Mutating an antibody Fv against a VOC domain-containing protein

The target is a VOC domain-containing protein from the Terrabacteria group: MALRTKTHWIGVVLDAPDARDLARFYERLLGWTIYGDEANWVTLAPSKDAGYNLAFQTEPKYQRPVWPAEDGKPQMSMHLDLEVDDLEQAVEHAVQAGAEPAEFQPQQNVRVMLDPAGHPFCLYVDDPPTADK

The starting Fv, numbered sequentially along each chain, is: VH: EVQLVESGGGLVQPGGSLRLSCAASGFTINDYAMHWVRQAPGKGLEWVGAIWALVGYTNYADSVKGRFTISADTSKNTAYLQMNSLRAEDTAVYYCARVSEETGRYGYGYWGQGTLVTVSS VL: DIQMTQSPSSLSASVGDRVTITCRASQVISNYLAWYQQKPGKAPKLLIYAASTLQSGVPSRFSGSGSGTDFTLTISSLQPEDFATYYCQQSNKFPRTFGQGTKVEIK

Here is the predicted structure of the unmutated complex.
């Protein structure tokens, strides 16, 4: 028996040192709309009835993830995968929004980026994978 | 073993051009950002710029933007710093650098030995 | 640009002394702070990254502390080989910026 949900709504919550600052970055990056805006909690979605959102939560003990993973350091655990039409243009847009490319880039059709809070996220193009699923 | 070796330094007149090389071994430069850092004689360290070869992205300090270009030749595993419109204040030892595997973007664990560029009449 | 200010510019100390060098950032940089040692004619050597993490192969007499804007490098018992100039460096934003350096001389 599956979990019953009223609207099939799903949200992903990112911790940050400042919820509003990180939410403004993703607003610039994605062009989505802020629908909830409190000092320590902000929500962002493409529309009011999208059925999904991103949320940003101020965490006073926030530690930036270390990627690639290193023993005894905070791991990313989860990350956003964003499909784009053109990797070069997408990287330029992400940098203009406030991201930085990660120092290490292991995959041809993926660009690993760091958001202003240090979360790794990936920009990718929809090509048939060679070995990676 | 990761090694970085700079070359191409020398004496050049103001307004001249020079190309520096950073030959890498022990890793593929396509996998890591390659940074240039300079140090004027008797002075501190100044970040010049970097290239993410796989990404096709470069970034530069304002002091060199428009005059310096960083490029890479992955078939030679070498990064380049093309310096144009050189000025006396560009006189420095030029290092290439990369983060170590355990440091991420927190610090440069690998450095070359440096190559001296002197811009003088 | 984030300015990094080191203090003192130079110091003299005896073997065995505890040495403290400070670094202040002009804006918050979290723990994106590294410390380097540089000897004359040599490239910088990474000592500390992430403000307080010791690089592999660096003696345990070196330690780093601080977060935000104020950071400290400590040498708990100065050795003759610690004669060098020390630099802090932030990696929170581009351009990456360095402190002006602190020269440590052994008496």
């Amino acid at each position: 028996m599956a979990l019953r949900t009223k609207t099939h709504w799903i949200g992903v919550v990112l911790d940050a040192p400042d919820a509003r600052d990180l939410a403004r970055f993703y607003e610039r990056l994605l062009g989505w709309t802020i629908y909830g805006d409190e000092a320590n909690w902000v929500t962002l979605a493409p529309s009011k009835d999208a059925g999904y959102n991103l949320a940003f939560q101020t965490e006073p003990k926030y530690q930036r993830p270390v990627w690639p993973a290193e023993d005894g350091k905070p791991q990313m655990s989860m990350h956003l995968d964003l499909e784009v039409d053109d990797l070069e243009q997408a990287v330029e847009h992400a940098v203009q929004a406030g991201a930085e490319p990660a120092e290490f880039q292991p995959q041809q059709n993926v660009r690993v980026m760091l958001d202003p809070a240090g979360h790794p996220f990936c920009l990718y193009v929809d090509d048939p994978p060679t070995a990676d699923k | 073993e990761v090694q970085l070796v700079e070359s191409g330094g020398g004496l050049v007149q103001p307004g001249g051009s020079l190309r520096l090389s950073c030959a890498a071994s022990g890793f593929t430069i396509n996998d890591y950002a390659m940074h240039w850092v300079r140090q004027a004689p008797g002075k501190g360290l100044e970040w010049v710029g970097a290239i993410w070869a796989l990404v096709g992205y470069t970034n530069y300090a304002d002091s060199v933007k428009g005059r310096f270009t960083i490029s890479a030749d992955t078939s030679k595993n070498t990064a380049y710093l093309q310096m144009n419109s050189l000025r006396a204040e560009d006189t420095a030892v030029y290092y290439c650098a990369r983060v170590s595997e355990e440091t991420g973007r927190y610090g440069y664990g690998y450095w070359g030995q440096g190559t001296l560029v002197t811009v003088s009449s | 640009d984030i300015q990094m200010t080191q203090s003192p510019s130079s110091l003299s100390a005896s073997v065995g002394d505890r040495v403290t060098i400070t670094c202040r950032a002009s804006q918050v940089i979290s723990n994106y702070l590294a410390w380097y040692q540089q000897k004359p004619g040599k490239a910088p050597k990474l000592l500390i990254y992430a403000a307080s993490t010791l690089q592999s192969g660096v003696p345990s007499r070196f330690s780093g502390s601080g977060s935000g804007t104020d950071f400290t490098l400590t040498i708990s018992s100065l050795q003759p080989e610690d004669f060098a100039t020390y630099y802090c460096q932030q990696s929170n934003k581009f351009p990456r910026t360095f402190g002006q350096g602190t020269k440590v001389e052994i008496k």

Every structure and outcome here is predicted by computation, and none was measured.

Round 1. Heavy-chain Asp31Ser, Ala33Glu and Tyr57Leu, together with light-chain Ser30Tyr, are predicted to weaken binding greatly. The variant cannot be placed reliably on the target. In the starting design, which remains the baseline, heavy-chain Ala33 lies against target Glu103, and Tyr57 covers target Val95 and Pro101. A glutamate at 33 could repel Glu103, and leucine offers less surface than tyrosine, but no single mutation can be blamed.

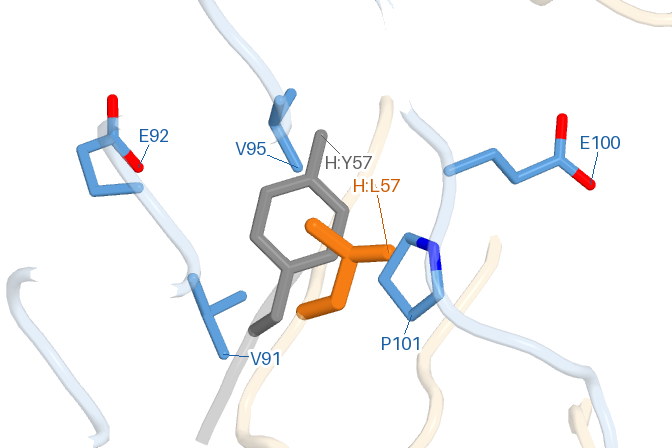
Heavy-chain Tyr57Leu, overlaid on the baseline pose near target Val95 and Pro101, with the old side chain gray, the new one orange and target residues blue. Dashes in these pictures mark polar contacts in a single prediction; the description keeps to bonds found in a majority of the models.

Round 2. Light-chain Ser30Pro leaves computed binding essentially unchanged. Serine and proline both merely graze target Arg64, so this CDR-L1 position probably contributes little. Serine stays.

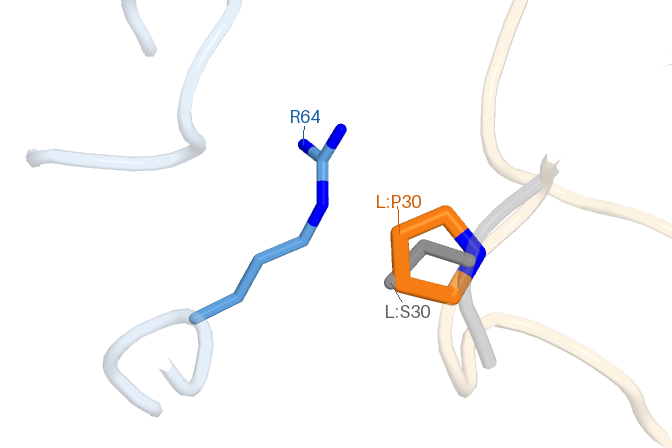
Light-chain Ser30Pro beside target Arg64.

Round 3. With heavy-chain Val55Glu and Tyr57Arg plus light-chain Phe94Met and Arg96Tyr, computed binding goes down sharply. No dependable pose emerges. The heavy-chain mutations put charges into CDR-H2 where it meets nonpolar target Val91, Val95 and Pro101. In the light chain, Phe94 had rested against target Glu100, and Arg96 had formed salt bridges with Glu100 and Glu103. Either set of changes could be costly, and all are discarded.

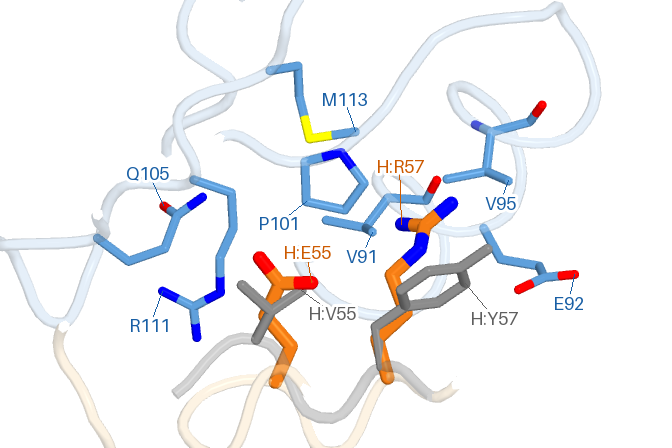
Heavy-chain Val55Glu and Tyr57Arg, overlaid on the baseline pose near target Val91, Val95, Pro101 and Arg111.

Round 4. Light-chain Arg96Thr alone is expected to hurt binding. The pose becomes uncertain. Short, neutral threonine cannot replace the salt bridges to target Glu100 and Glu103, which suggests that these acids need a positive partner in CDR-L3. Arginine is retained.

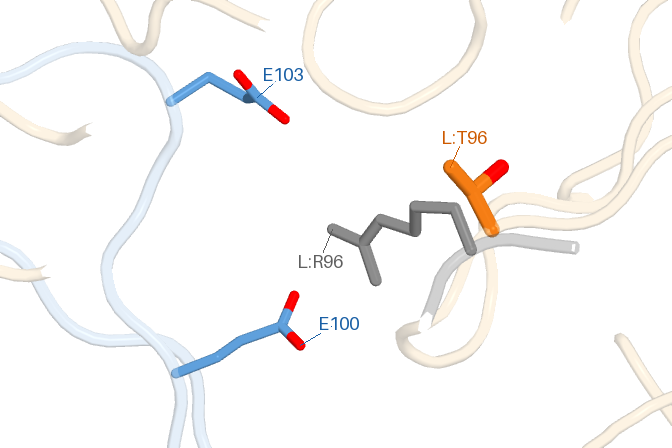
Light-chain Arg96Thr with target Glu100 and Glu103.

Round 5. The heavy-chain Val99Arg variant is predicted to bind far more weakly. Valine in CDR-H3 sits against target Glu103, so a positive charge might seem attractive, yet the variant finds no convincing pose. Heavy-chain His35 and light-chain Arg96 already engage that glutamate, and another long, charged side chain may crowd them. The baseline keeps valine.

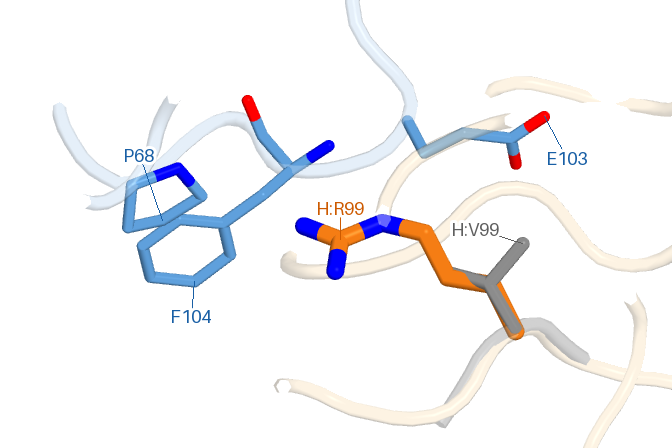
Heavy-chain Val99Arg, overlaid on the baseline pose near target Pro68, Glu103 and Phe104.

Round 6. Combining heavy-chain Tyr32Leu and Val55Met with light-chain Tyr32Ile and Arg96Ile makes computed binding go down steeply. The placement is again unreliable. The mutations remove aromatic rings from beside target Phe104 and Arg64, lengthen the side chain facing target Val91, and give up the light-chain Arg96 salt bridges. Round 4 makes that last loss a likely contributor, though the others may matter too. None is kept.

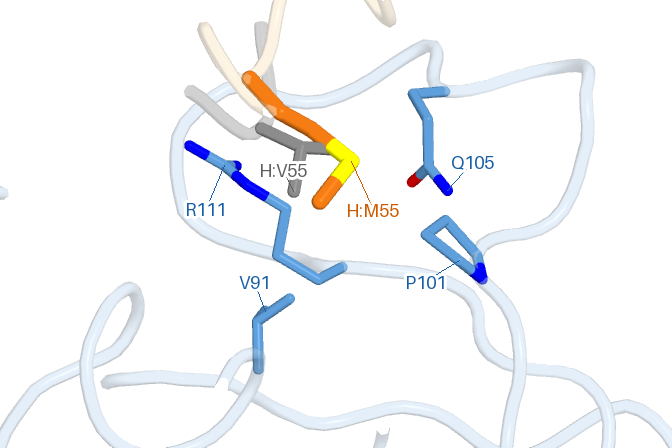
Heavy-chain Val55Met among target Val91, Pro101, Gln105 and Arg111.

Round 7. Heavy-chain Asp31Tyr, Ala53Pro and Glu102Asp with light-chain Tyr32Phe make little difference to predicted binding. Heavy-chain Tyr31 preserves the contact with target Phe104 and the backbone hydrogen bond to Gln105, and also reaches Pro106. Position 53 makes no lasting contact, and either acid at 102 only skims target Glu70. Light-chain Phe32 still leans on target Arg64, while heavy-chain Arg105 loses its packing against target Glu100. Small gains and losses may cancel, and the baseline stands.

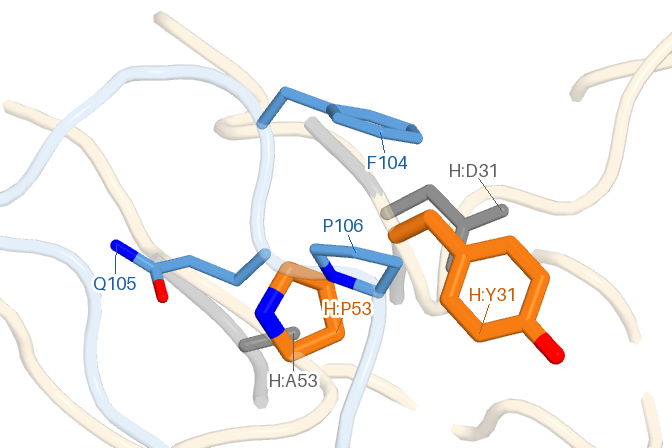
Heavy-chain Asp31Tyr and Ala53Pro near target Phe104, Gln105 and Pro106.

Round 8. Predicted binding holds about level with heavy-chain Leu54His. Leucine in CDR-H2 touches target Gln105 and Gln108, and its backbone hydrogen-bonds to Arg111. Histidine keeps that bond and adds hydrogen bonds to Arg111 and the backbone of Gln105, Gln107 and Gln108. These may do little more than replace bonds to water. Leucine remains.

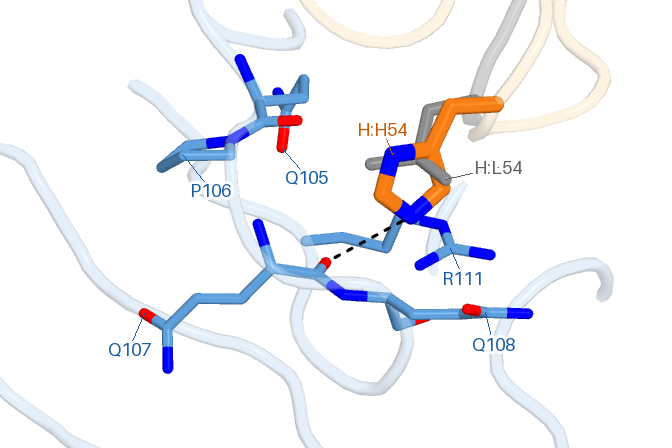
Heavy-chain Leu54His with target Gln105, Gln107, Gln108 and Arg111.

Round 9. Light-chain Tyr32His is predicted to weaken binding. Histidine lies against target Arg64 as tyrosine did and even adds a hydrogen bond. Heavy-chain Arg105 loses its packing against target Glu100, but that also happens in round 7 without a net cost. The contacts therefore leave the decline unexplained, and the mutation is dropped.

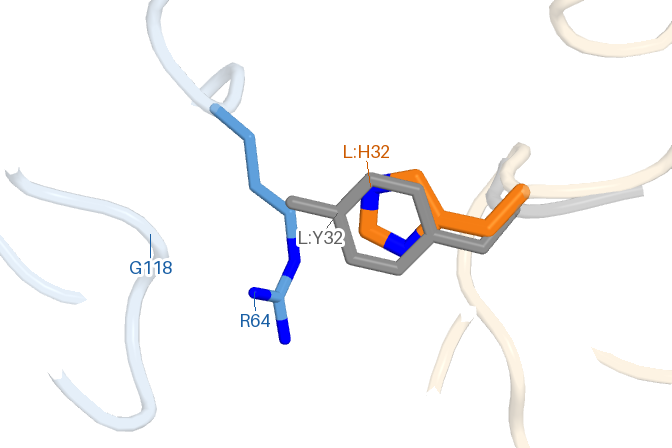
Light-chain Tyr32His near target Arg64 and Gly118.

Round 10. With heavy-chain Asp31Tyr and Arg105Trp plus light-chain Tyr32Val and Tyr49His, computed binding goes up. Heavy-chain Arg105 had a salt bridge with target Glu100 but sat close to the like charge of target Arg64. Tryptophan gives up the bridge and lies against Arg64, plausibly relieving repulsion. Heavy-chain Tyr31 again reaches target Pro106. Light-chain Val32 maintains contact with Arg64, and framework His49 preserves the hydrogen bond to target Glu70. Credit belongs to the combination, which becomes the baseline.

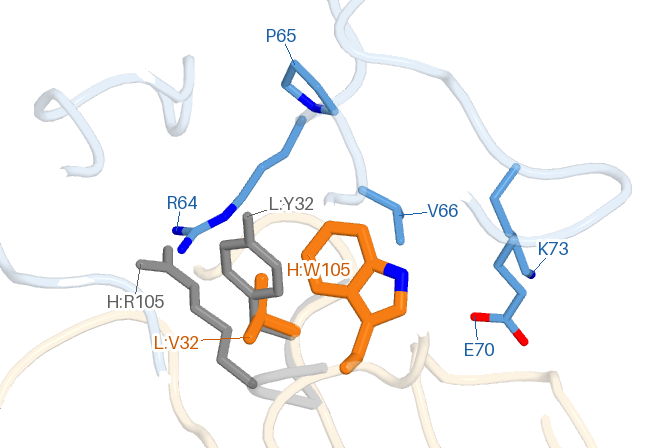
Heavy-chain Arg105Trp and light-chain Tyr32Val, with the old binder overlaid on the new pose, near target Arg64, Val66 and Glu70.

Round 11. Heavy-chain Val55Tyr is expected to hurt binding. Tyrosine still meets target Gln105 and Arg111 but loses Val91. Neighboring heavy-chain Leu54 also loses its contact with Gln105 and its backbone hydrogen bond to Arg111. The ring seems too bulky to let the loop settle, so valine stays.

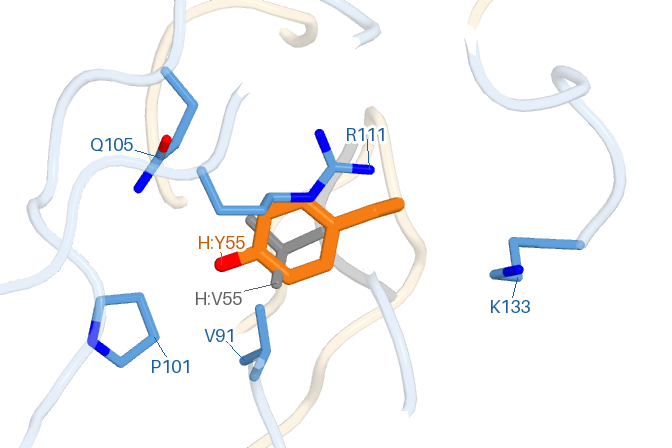
Heavy-chain Val55Tyr near target Val91, Pro101, Gln105 and Arg111.

Round 12. Light-chain Arg96Tyr, now on its own, is predicted to weaken binding severely. No trustworthy pose remains. Tyrosine is large and can donate a hydrogen bond, but it cannot balance the charges of target Glu100 and Glu103. Together with the threonine result, this points to charge as the requirement, and arginine is kept.

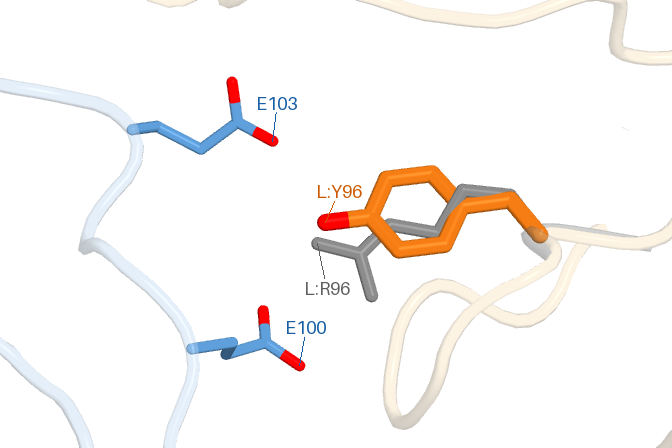
Light-chain Arg96Tyr, overlaid on the baseline pose beside target Glu100 and Glu103.

Round 13. The light-chain Phe94Leu variant is predicted to bind more tightly. Leucine rests against target Glu100 as phenylalanine did, and heavy-chain Val55 gains contact with target Pro101. The smaller CDR-L3 side chain may let the Fv seat more closely. Leu94 joins the baseline.

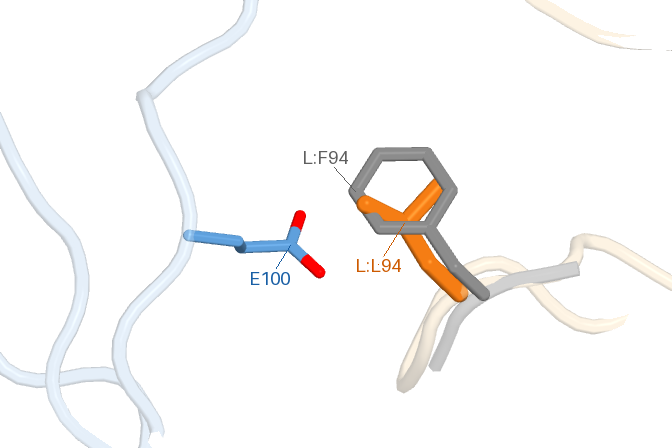
Light-chain Phe94Leu against target Glu100.

Round 14. Computed binding goes down a long way with heavy-chain Leu54Gly and Trp105Arg plus light-chain Val32Phe and Thr53Ser. Heavy-chain Gly54 keeps the backbone bond to target Arg111 but loses Gln105, and Val55 loses target Pro101. Heavy-chain Arg105 touches target Glu103, as tryptophan does in this baseline, and also Leu114, but it brings back the like charge near Arg64 without its former salt bridge. Light-chain Phe32 still meets Arg64, now joined by Ser30, while Ser53 makes less contact with target Lys73. Repulsion and lost packing are plausible causes, though neither is isolated. The set is discarded.

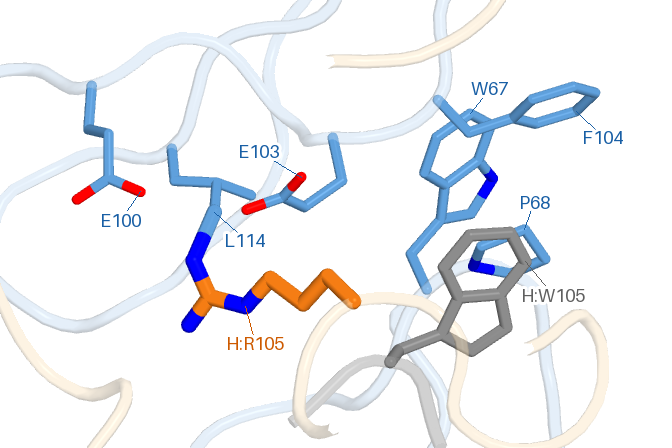
Heavy-chain Trp105Arg near target Trp67, Glu100, Glu103 and Leu114.

Round 15. By itself, light-chain Thr53Ser has no appreciable effect on computed binding. Serine in CDR-L2 loses threonine's packing against target Lys73, but its hydroxyl keeps the hydrogen bond. This mutation is thus unlikely to explain round 14. Threonine stays.

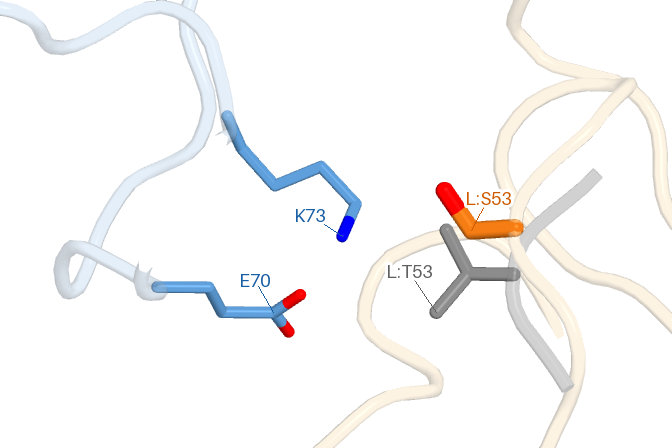
Light-chain Thr53Ser near target Glu70 and Lys73.

Round 16. Light-chain Ser91Ala is predicted to strengthen binding. Both residues only brush target Arg64, and the contact changes appear in CDR-H3. The heavy-chain Gly104 backbone gains a hydrogen bond to target Glu70. Heavy-chain Trp105 leaves target Glu103, settles against Trp67 and hydrogen-bonds to the Pro68 backbone, while heavy-chain Tyr106 loses target Val66. Removing the hydroxyl may act indirectly by letting CDR-H3 rearrange. Alanine is adopted.

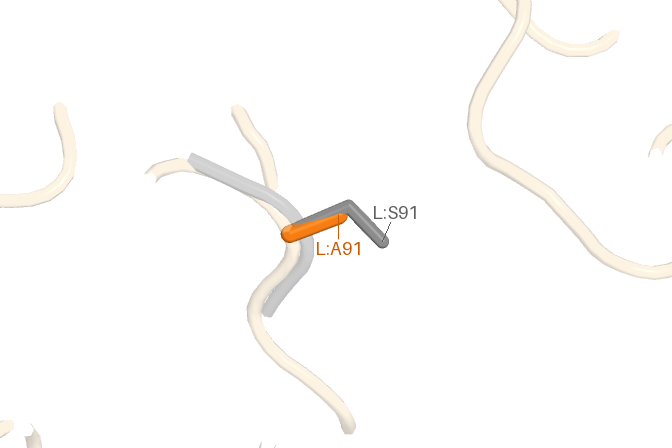
Light-chain Ser91Ala, with no target residue close enough to be drawn.

The best design carries heavy-chain Asp31Tyr and Arg105Trp with light-chain Tyr32Val, Tyr49His, Ser91Ala and Phe94Leu. It has a confidently modelled interface and is predicted to bind far more tightly than the starting Fv.

Its sequence is: VH: EVQLVESGGGLVQPGGSLRLSCAASGFTINYYAMHWVRQAPGKGLEWVGAIWALVGYTNYADSVKGRFTISADTSKNTAYLQMNSLRAEDTAVYYCARVSEETGWYGYGYWGQGTLVTVSS VL: DIQMTQSPSSLSASVGDRVTITCRASQVISNVLAWYQQKPGKAPKLLIHAASTLQSGVPSRFSGSGSGTDFTLTISSLQPEDFATYYCQQANKLPRTFGQGTKVEIK

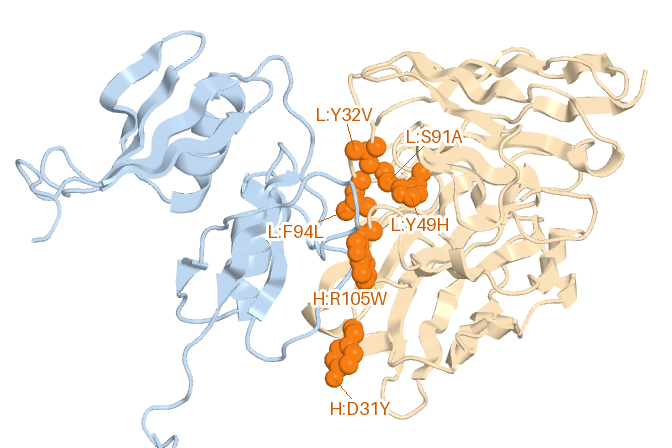
The final complex, with the target pale blue, the binder pale orange and the side chains that differ from the start as orange spheres.

For this target, the predictions favor a binder built around the loop from Glu100 to Pro106. Light-chain Arg96 supplies the positive charge for target Glu100 and Glu103, supported by a hydrogen bond from heavy-chain His35. Heavy-chain Tyr31 and Ala33 pair with the loop's backbone, and heavy-chain Tyr31 and Tyr32 flank target Phe104. The nonpolar patch of target Val91, Val95 and Pro101 suits a compact valine at heavy-chain 55 between aromatic Trp52 and Tyr57.

Near target Arg64 to Glu70, the predictions favor tryptophan at heavy-chain 105, although it is only compared with arginine alongside other mutations. They also favor alanine over serine at light-chain 91 and leucine over phenylalanine at light-chain 94. They argue against a neutral residue at light-chain 96, arginine at heavy-chain 99, tyrosine at heavy-chain 55 and histidine at light-chain 32. Extra hydrogen bonds alone do not assure tighter predicted binding.